Design review of a nanobody against a RiboL-PSP-HEPN domain-containing protein

The target was a RiboL-PSP-HEPN domain-containing protein from Rhodobacterales, possibly a single domain of the full protein.

Target sequence: MSLIWLLWPSDLSFIDNPEAWAALVGAFVVWHFTEFKLSEELGSSQVSQNDVRVARELVELHAGQLRGLLKDADLWALINSDRYTEVHSLLNRWKRGTFMFHNKTLNTDLNAFMKQLDALSSKISQDTVPEMVGGQWRTGYKPVSIVSQQEYHRLMSESKSANAIAGNTWVLLDQIVEKIRTKIPEVWDQPVD

Starting nanobody (VHH): DVQLVESGGGVVQPGGSLRLSCVASGYTSDTNLDGWYRQAPGKEREKVAHINRRGYTNYADSAKGRFTISRDESKNTVYLQMNSLRPEDTAAYYCRAFNWKYFREYWGQGTLVTVSS

Backbone model:
Amino acid sequence: MSLIWLLWPSDLSFIDNPEAWAALVGAFVVWHFTEFKLSEELGSSQVSQNDVRVARELVELHAGQLRGLLKDADLWALINSDRYTEVHSLLNRWKRGTFMFHNKTLNTDLNAFMKQLDALSSKISQDTVPEMVGGQWRTGYKPVSIVSQQEYHRLMSESKSANAIAGNTWVLLDQIVEKIRTKIPEVWDQPVD
Amino acid sequence: DVQLVESGGGVVQPGGSLRLSCVASGYTSDTNLDGWYRQAPGKEREKVAHINRRGYTNYADSAKGRFTISRDESKNTVYLQMNSLRPEDTAAYYCRAFNWKYFREYWGQGTLVTVSS
């Protein structure tokens, strides 16, 4: 006689049951969290045409000018300003929001790299005074005139700090390029037209 | 645009002192008043002193121990205190500002320093 009553909620006992309400709330929370997490993962895995363009530019910088500046150079020496030209342009575009990944995971890594690059550029601009040498602007920590032993050691210490920031910045860029190899392999597949 | 005005030049006897001033206007966050230069007649312009953004100074060998560069950030002004002046210090003195973003220098019109008996 009560079996018909069990098939459908004409019985309000479900509404009055605390365990039933806790289960409904728990299911809603799990469903909502699952939808949020899936949406986040889909957003983080998508690669746009913008992301291909940004990735290609980063790979070129990694192979060229930024390798020279971040990995190979000793910032103690007077460095040609041309090595900073791409850095200043890139930092300006990044600060204006016109150099970014749409992919959230790659953009998080890009921002960490760009913050370190900005810190390096700022440190050099604050610590050194550019000079025209042989028709080219150069800047570095090495003094051009005799200085006290204390000042010489200070300059060496600051240059070692700058080289460390450059090395750390290089590691971040290198890691982004490795992620680009797996996420955006077409960067290396596209022929030059 | 950055504009620089030097002042404080003049005629002084050997062993005398002068204080040069350079006031900047149109100054941007990318620009630093970073040095004093001089040019004697028939010679190339040469660095006398520089000061980085952190306030550390460096001097040409000819200026060490006699000249002092300093900066007052609140007045956008850089100074050159010149002591124990010699006839060979006779030159037009120029301050320099440098824009790090564009690697571009700016010069004032200069102030003449003459050291003679």

The target's site combined helical residues, including Tyr84, His88 and Lys123 to Asp127, with loop residues Val129 and Pro130 and strand residues Glu131 and Trp137. Numbering runs sequentially along each chain and follows no antibody scheme. All structures and binding effects here were computed, so they are plausible estimates and not measurements. Each step applied one or more swaps to the working design, the best nanobody up to that point.

1. The swap p.Asp34Tyr replaced a CDR1 aspartate that rested against target Val129. It was flagged as a predicted no-op for affinity and was not kept. Tyr34 touched target Val129 and Pro130 and hydrogen-bonded to the Ser125 backbone, while binder His50 gained a bond to target Glu131. These added contacts brought no evident benefit.

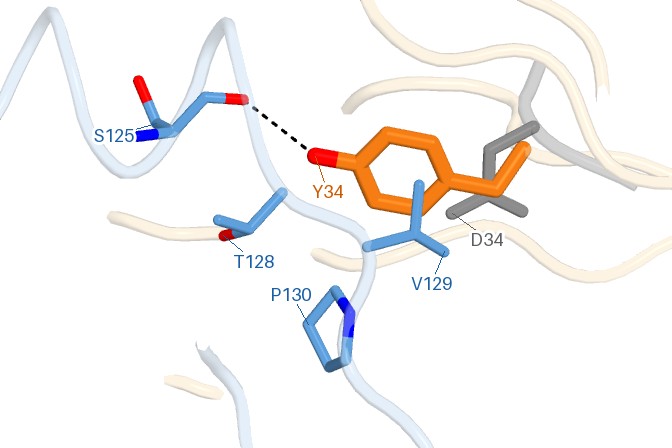
Close-up of p.Asp34Tyr, with the old side chain gray, the new one orange, and target Ser125, Thr128, Val129 and Pro130 blue. In every panel, a dashed line is a polar contact in that particular model; the description keeps to bonds found in a majority of the models.

2. In CDR2, p.Arg54Tyr removed an arginine that formed a salt bridge with target Asp127, hydrogen-bonded to Gln126 and lay near the like-charged Lys123. The predicted outcome for target engagement was a large loss. The variant could not be placed reliably, perhaps because tyrosine has no charge to pair with Asp127.

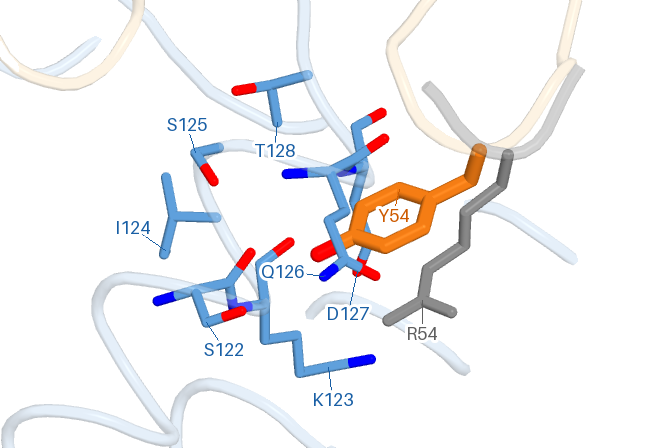
The swap p.Arg54Tyr, overlaid on the earlier pose, beside target Lys123, Gln126 and Asp127.

3. The swap p.Ile51Gln altered a CDR2 residue that only grazed target Val129. The computed annotation was affinity-neutral, and Ile51 stayed. Gln51 was equally peripheral, which probably explained the tolerance. Elsewhere, binder Asn32 gained hydrogen bonding to target Ser125, and binder Arg54 traded side-chain contact with target Gln126 for a salt bridge to Glu158.

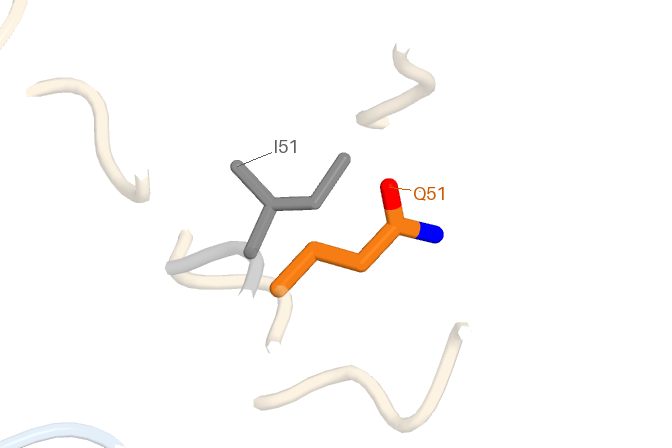
Close-up of p.Ile51Gln, with no target residue near enough to draw.

4. With p.Arg54Thr, a short polar side chain replaced the arginine contacting target Gln126 and Asp127. Predicted affinity turned out much lower. No dependable binding geometry emerged, suggesting that a hydroxyl could not stand in for the long, charged side chain.

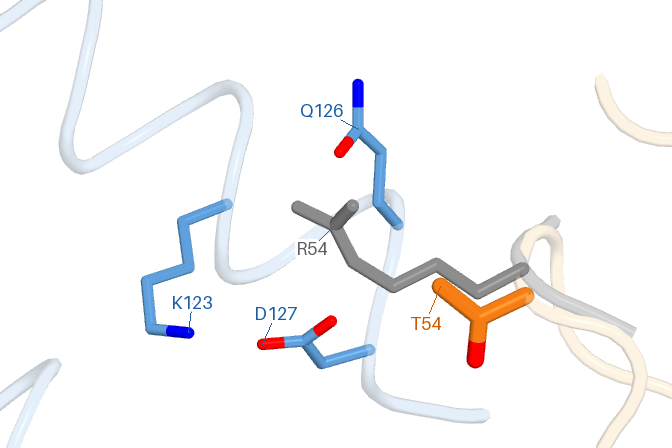
The swap p.Arg54Thr beside target Lys123, Gln126 and Asp127.

5. The swap p.Arg54Met put a long, neutral side chain in place of the partner of target Asp127. The modelled binding outlook was strongly negative. The pose became uncertain, so length and flexibility without charge appeared insufficient.

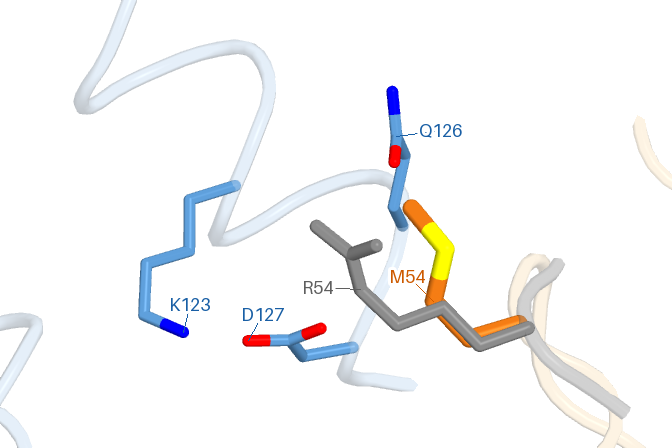
The swap p.Arg54Met, overlaid on the earlier pose, near target Lys123, Gln126 and Asp127.

6. In CDR3, p.Phe98Tyr added a hydroxyl to a ring lying against target Pro130 and Trp137. It was flagged for a large predicted affinity loss. No trustworthy complex was obtained, but the hydroxyl may have been crowded or poorly accommodated on that nonpolar surface.

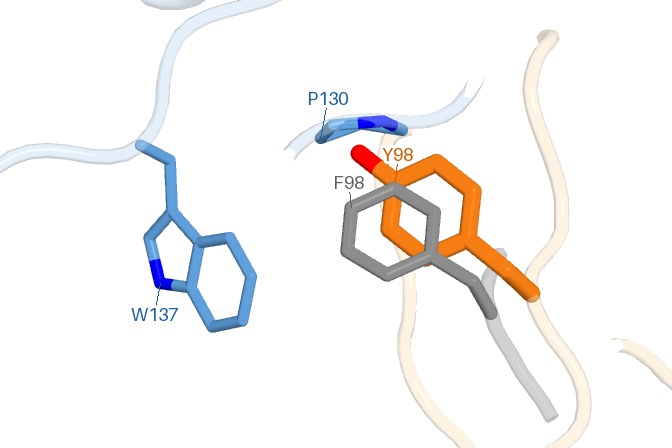
Close-up of p.Phe98Tyr with target Pro130 and Trp137.

7. The swap p.Trp100Leu shrank a CDR3 residue that spanned target Tyr84, His88, Ile124, Ser125, Pro130 and Thr139. The expected outcome for engagement was essentially no change, and Trp100 stayed. Leu100 touched target Ser125 and bonded through its backbone to His88. New hydrogen bonds from binder His50 to target Glu131 and binder Glu105 to target Trp137 may have offset the lost packing.

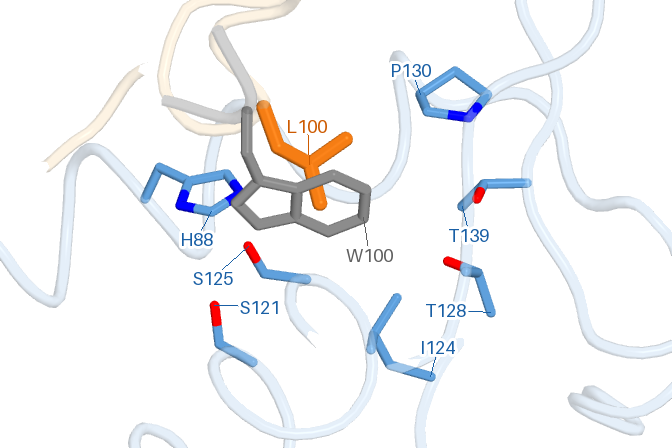
The swap p.Trp100Leu among target His88, Ile124, Ser125, Pro130 and Thr139.

8. The step p.Asp34Lys/p.Arg54Asn/p.Tyr56Glu/p.Tyr59Asp changed residues contacting target Val129, Gln126 and Asp127, Arg154, and Ser145, respectively. Its computed annotation was strongly affinity-reducing. The nanobody had no settled placement. Losing the charge at position 54 plausibly contributed, although the swaps could not be judged separately.

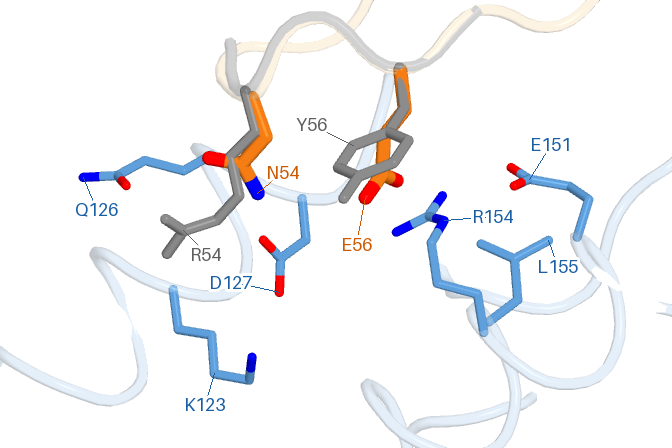
The swaps p.Arg54Asn/p.Tyr56Glu, overlaid on the earlier pose, near target Gln126, Asp127, Glu151 and Arg154.

9. The swap p.Arg54Ala cut the side chain that reached target Gln126 and Asp127 down to a methyl group. Predicted affinity turned out lower. The pose was again unreliable, consistent with a missing salt bridge, though nothing in the contacts explained why alanine cost less than the larger neutral residues.

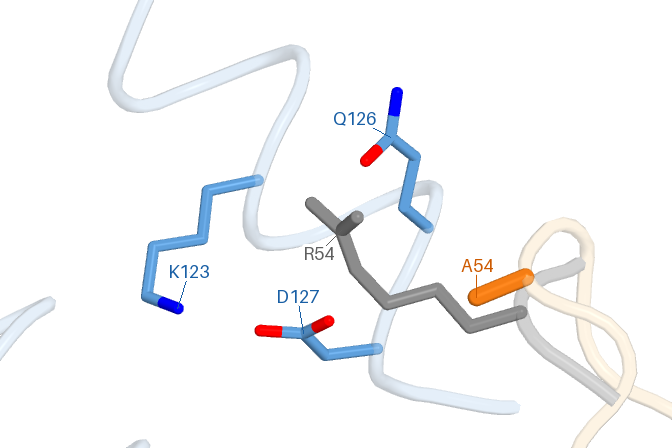
Close-up of p.Arg54Ala with target Lys123, Gln126 and Asp127.

10. In CDR2, p.His50Tyr enlarged a ring that sat against target Val129. The modelled binding outlook was negative. New contacts could not be assigned with confidence; tyrosine may have been too long for the space beside target Val129 and Glu131.

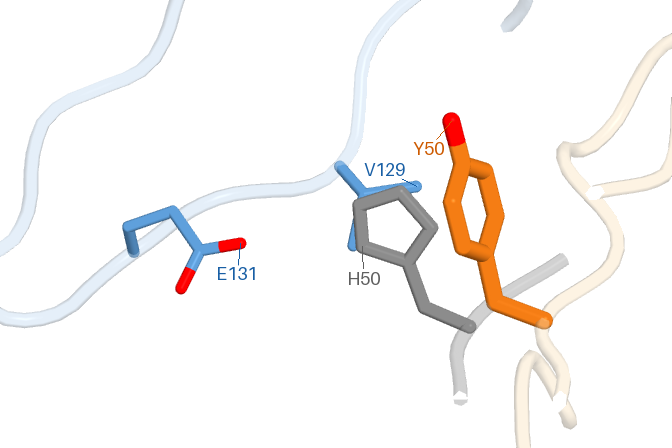
The swap p.His50Tyr beside target Val129 and Glu131.

11. The step p.Tyr56Gly/p.Trp100Phe/p.Arg104Ser/p.Glu105Gln spanned CDR2 and CDR3. Binder Tyr56 had touched target Arg154, Trp100 the patch around target His88 and Pro130, and Glu105 target Trp137, while Arg104 had no consistent partner. The set was flagged for a large predicted affinity loss. No credible pose remained. Trimming two aromatic residues together may have removed too much packing, but no swap could be singled out.

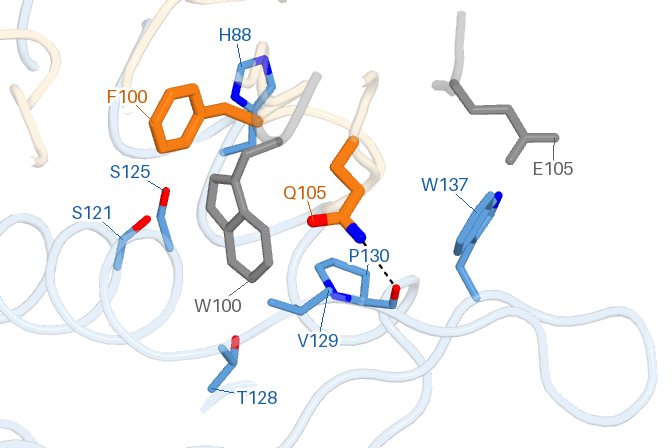
The swaps p.Trp100Phe/p.Glu105Gln near target His88, Ser125, Pro130 and Trp137.

12. Taken alone, p.Glu105Gln neutralized the CDR3 glutamate lying against target Trp137. The predicted outcome for engagement was an improvement, and this became the working design. Gln105 kept the Trp137 contact, while binder Arg54 stopped packing against target Asp127 but retained the salt bridge. These contacts did not explain the gain. The result did suggest that the previous step's loss involved its other swaps.

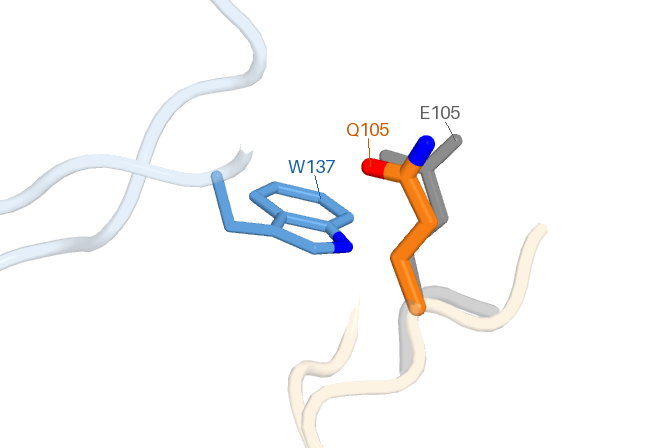
Close-up of p.Glu105Gln with target Trp137.

13. The swap p.Phe98Leu removed the aromatic ring that met target Pro130 and Trp137. Its computed annotation was affinity-reducing. Leu98 still reached both residues, so a flat phenyl ring probably fitted their surfaces better than a branched chain did.

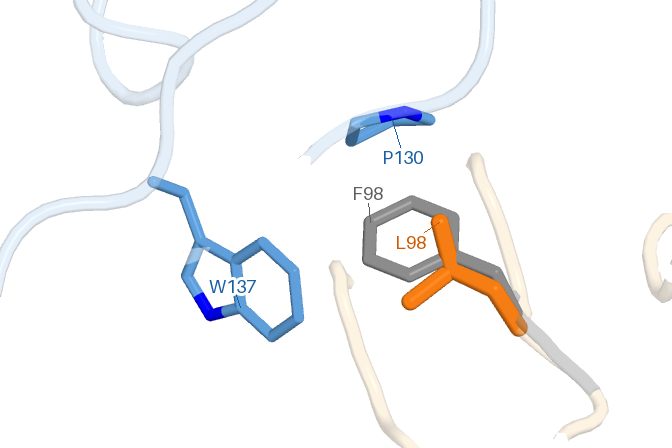
The swap p.Phe98Leu beside target Pro130 and Trp137.

14. With p.Asp34Trp, an indole replaced the carboxylate next to target Val129. Expected affinity turned out much lower. The complex could not be modelled with confidence. Since tyrosine had been tolerated, the likelier problem was the indole's width or hydrogen-bonding geometry, not simply being larger than aspartate.

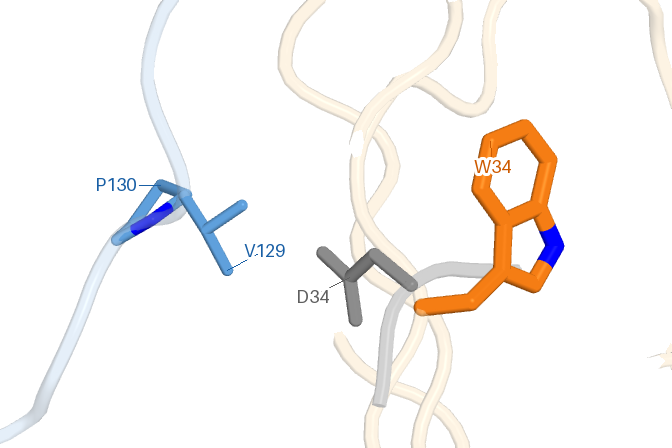
The swap p.Asp34Trp, overlaid on the earlier pose, near target Val129 and Pro130.

15. The swap p.Arg54Lys changed the side chain that bonded to target Gln126 and paired with Asp127. The modelled binding outlook was positive, and the swap joined Gln105 in the working design. Lys54 lost the Gln126 contacts but kept the salt bridge, still close to target Lys123. Positive charge therefore seemed to be the key property, although the contacts did not show why lysine surpassed arginine.

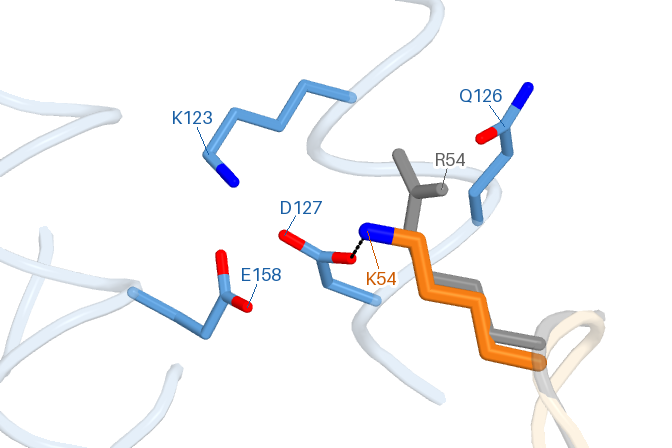
Close-up of p.Arg54Lys with target Lys123, Gln126, Asp127 and Glu158.

16. The swap p.Asp34Leu exchanged the aspartate against target Val129 for a nonpolar residue of similar shape. It was flagged for a large predicted affinity loss. No reliable arrangement was found. Despite its hydrophobic neighbor, the position may have needed a suitably placed polar group, which aspartate and tyrosine could both supply.

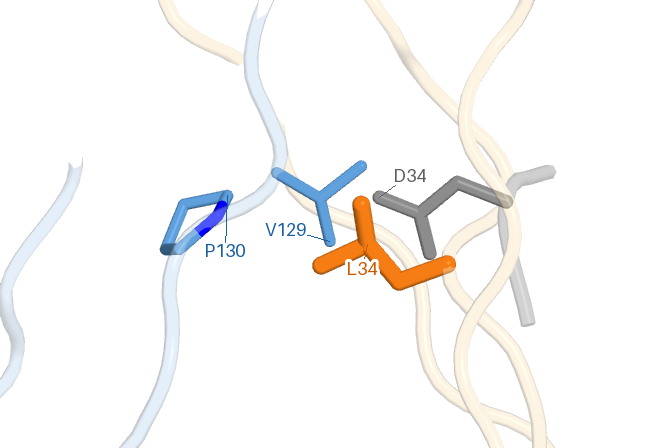
The swap p.Asp34Leu beside target Val129 and Pro130.

17. The step p.Lys101Gly/p.Tyr102Gly/p.Phe103Thr/p.Gln105Glu reworked CDR3. The Lys101 backbone had bonded to target His88, Tyr102 had no regular partner, Phe103 had touched target Ser81, Tyr84 and His88, and Gln105 had rested on target Trp137. The computed annotation was affinity-enhancing, and all four swaps were carried forward. The glycines only brushed the helix around target Thr85, Thr103 made no lasting contact, and the restored Glu105 both touched and hydrogen-bonded to Trp137. Binder Asn32, Tyr37 and His50 gained contacts with target Ser125, Trp137 and Glu131, respectively, while binder Trp100 lost a bond to target His88. A slimmer, more flexible loop may have let the nanobody seat better, but no individual swap could be credited.

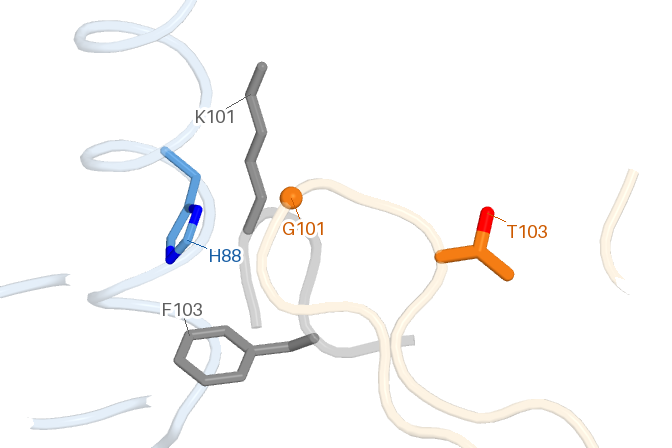
The swaps p.Lys101Gly/p.Phe103Thr near target His88, with the old binder overlaid on the new pose.

18. The swap p.Asp34Glu lengthened the acidic side chain touching target Val129 by one methylene. Predicted affinity turned out much lower, and Asp34 stayed. Glu34 still met Val129. Binder Lys54 gained packing against target Asp127 and binder Asn58 a bond to target Ser145, but binder Tyr37 lost target Trp137. The longer acid may have shifted the nanobody's seating, though the contacts hardly explained so large a drop.

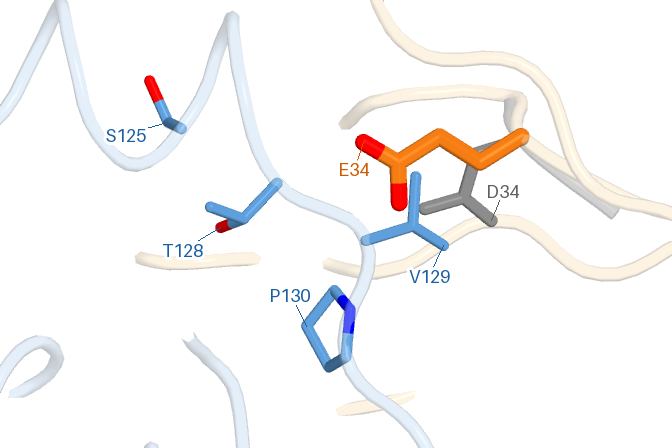
Close-up of p.Asp34Glu with target Ser125, Thr128, Val129 and Pro130.

The best design came from step 17 and was predicted to bind far better than the start. It carried p.Arg54Lys/p.Lys101Gly/p.Tyr102Gly/p.Phe103Thr, with position 105 back at its original glutamate.

Final sequence: DVQLVESGGGVVQPGGSLRLSCVASGYTSDTNLDGWYRQAPGKEREKVAHINRKGYTNYADSAKGRFTISRDESKNTVYLQMNSLRPEDTAAYYCRAFNWGGTREYWGQGTLVTVSS

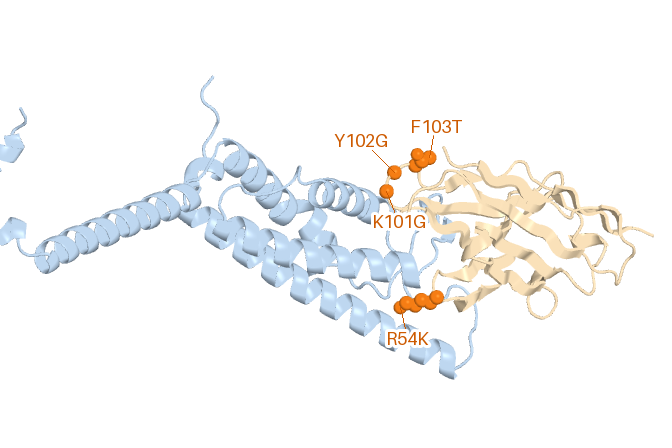
The whole final complex, with the target pale blue, the binder pale orange, and side chains that differ from the start as orange spheres.

The predictions favored a positive charge at binder position 54, opposite target Asp127, with lysine ahead of arginine. They also favored phenylalanine at 98 against target Pro130 and Trp137, histidine at 50 beside target Val129 and Glu131, and aspartate at 34, where only tyrosine matched it among the residues tried. In the final model, binder Tyr37, Arg96, Phe98, Glu105 and Trp107 surrounded target Trp137, and binder Lys47 paired with target Glu131. Binder Trp100 covered a broad patch, although leucine did about as well in the starting design.

Small residues at 101 to 103 were favored as a set with Glu105, whereas glutamine at 105 did better with the original loop. The swaps to avoid, according to the predictions, were neutral residues at 54, tyrosine or leucine at 98, tyrosine at 50, and tryptophan, leucine or glutamate at 34.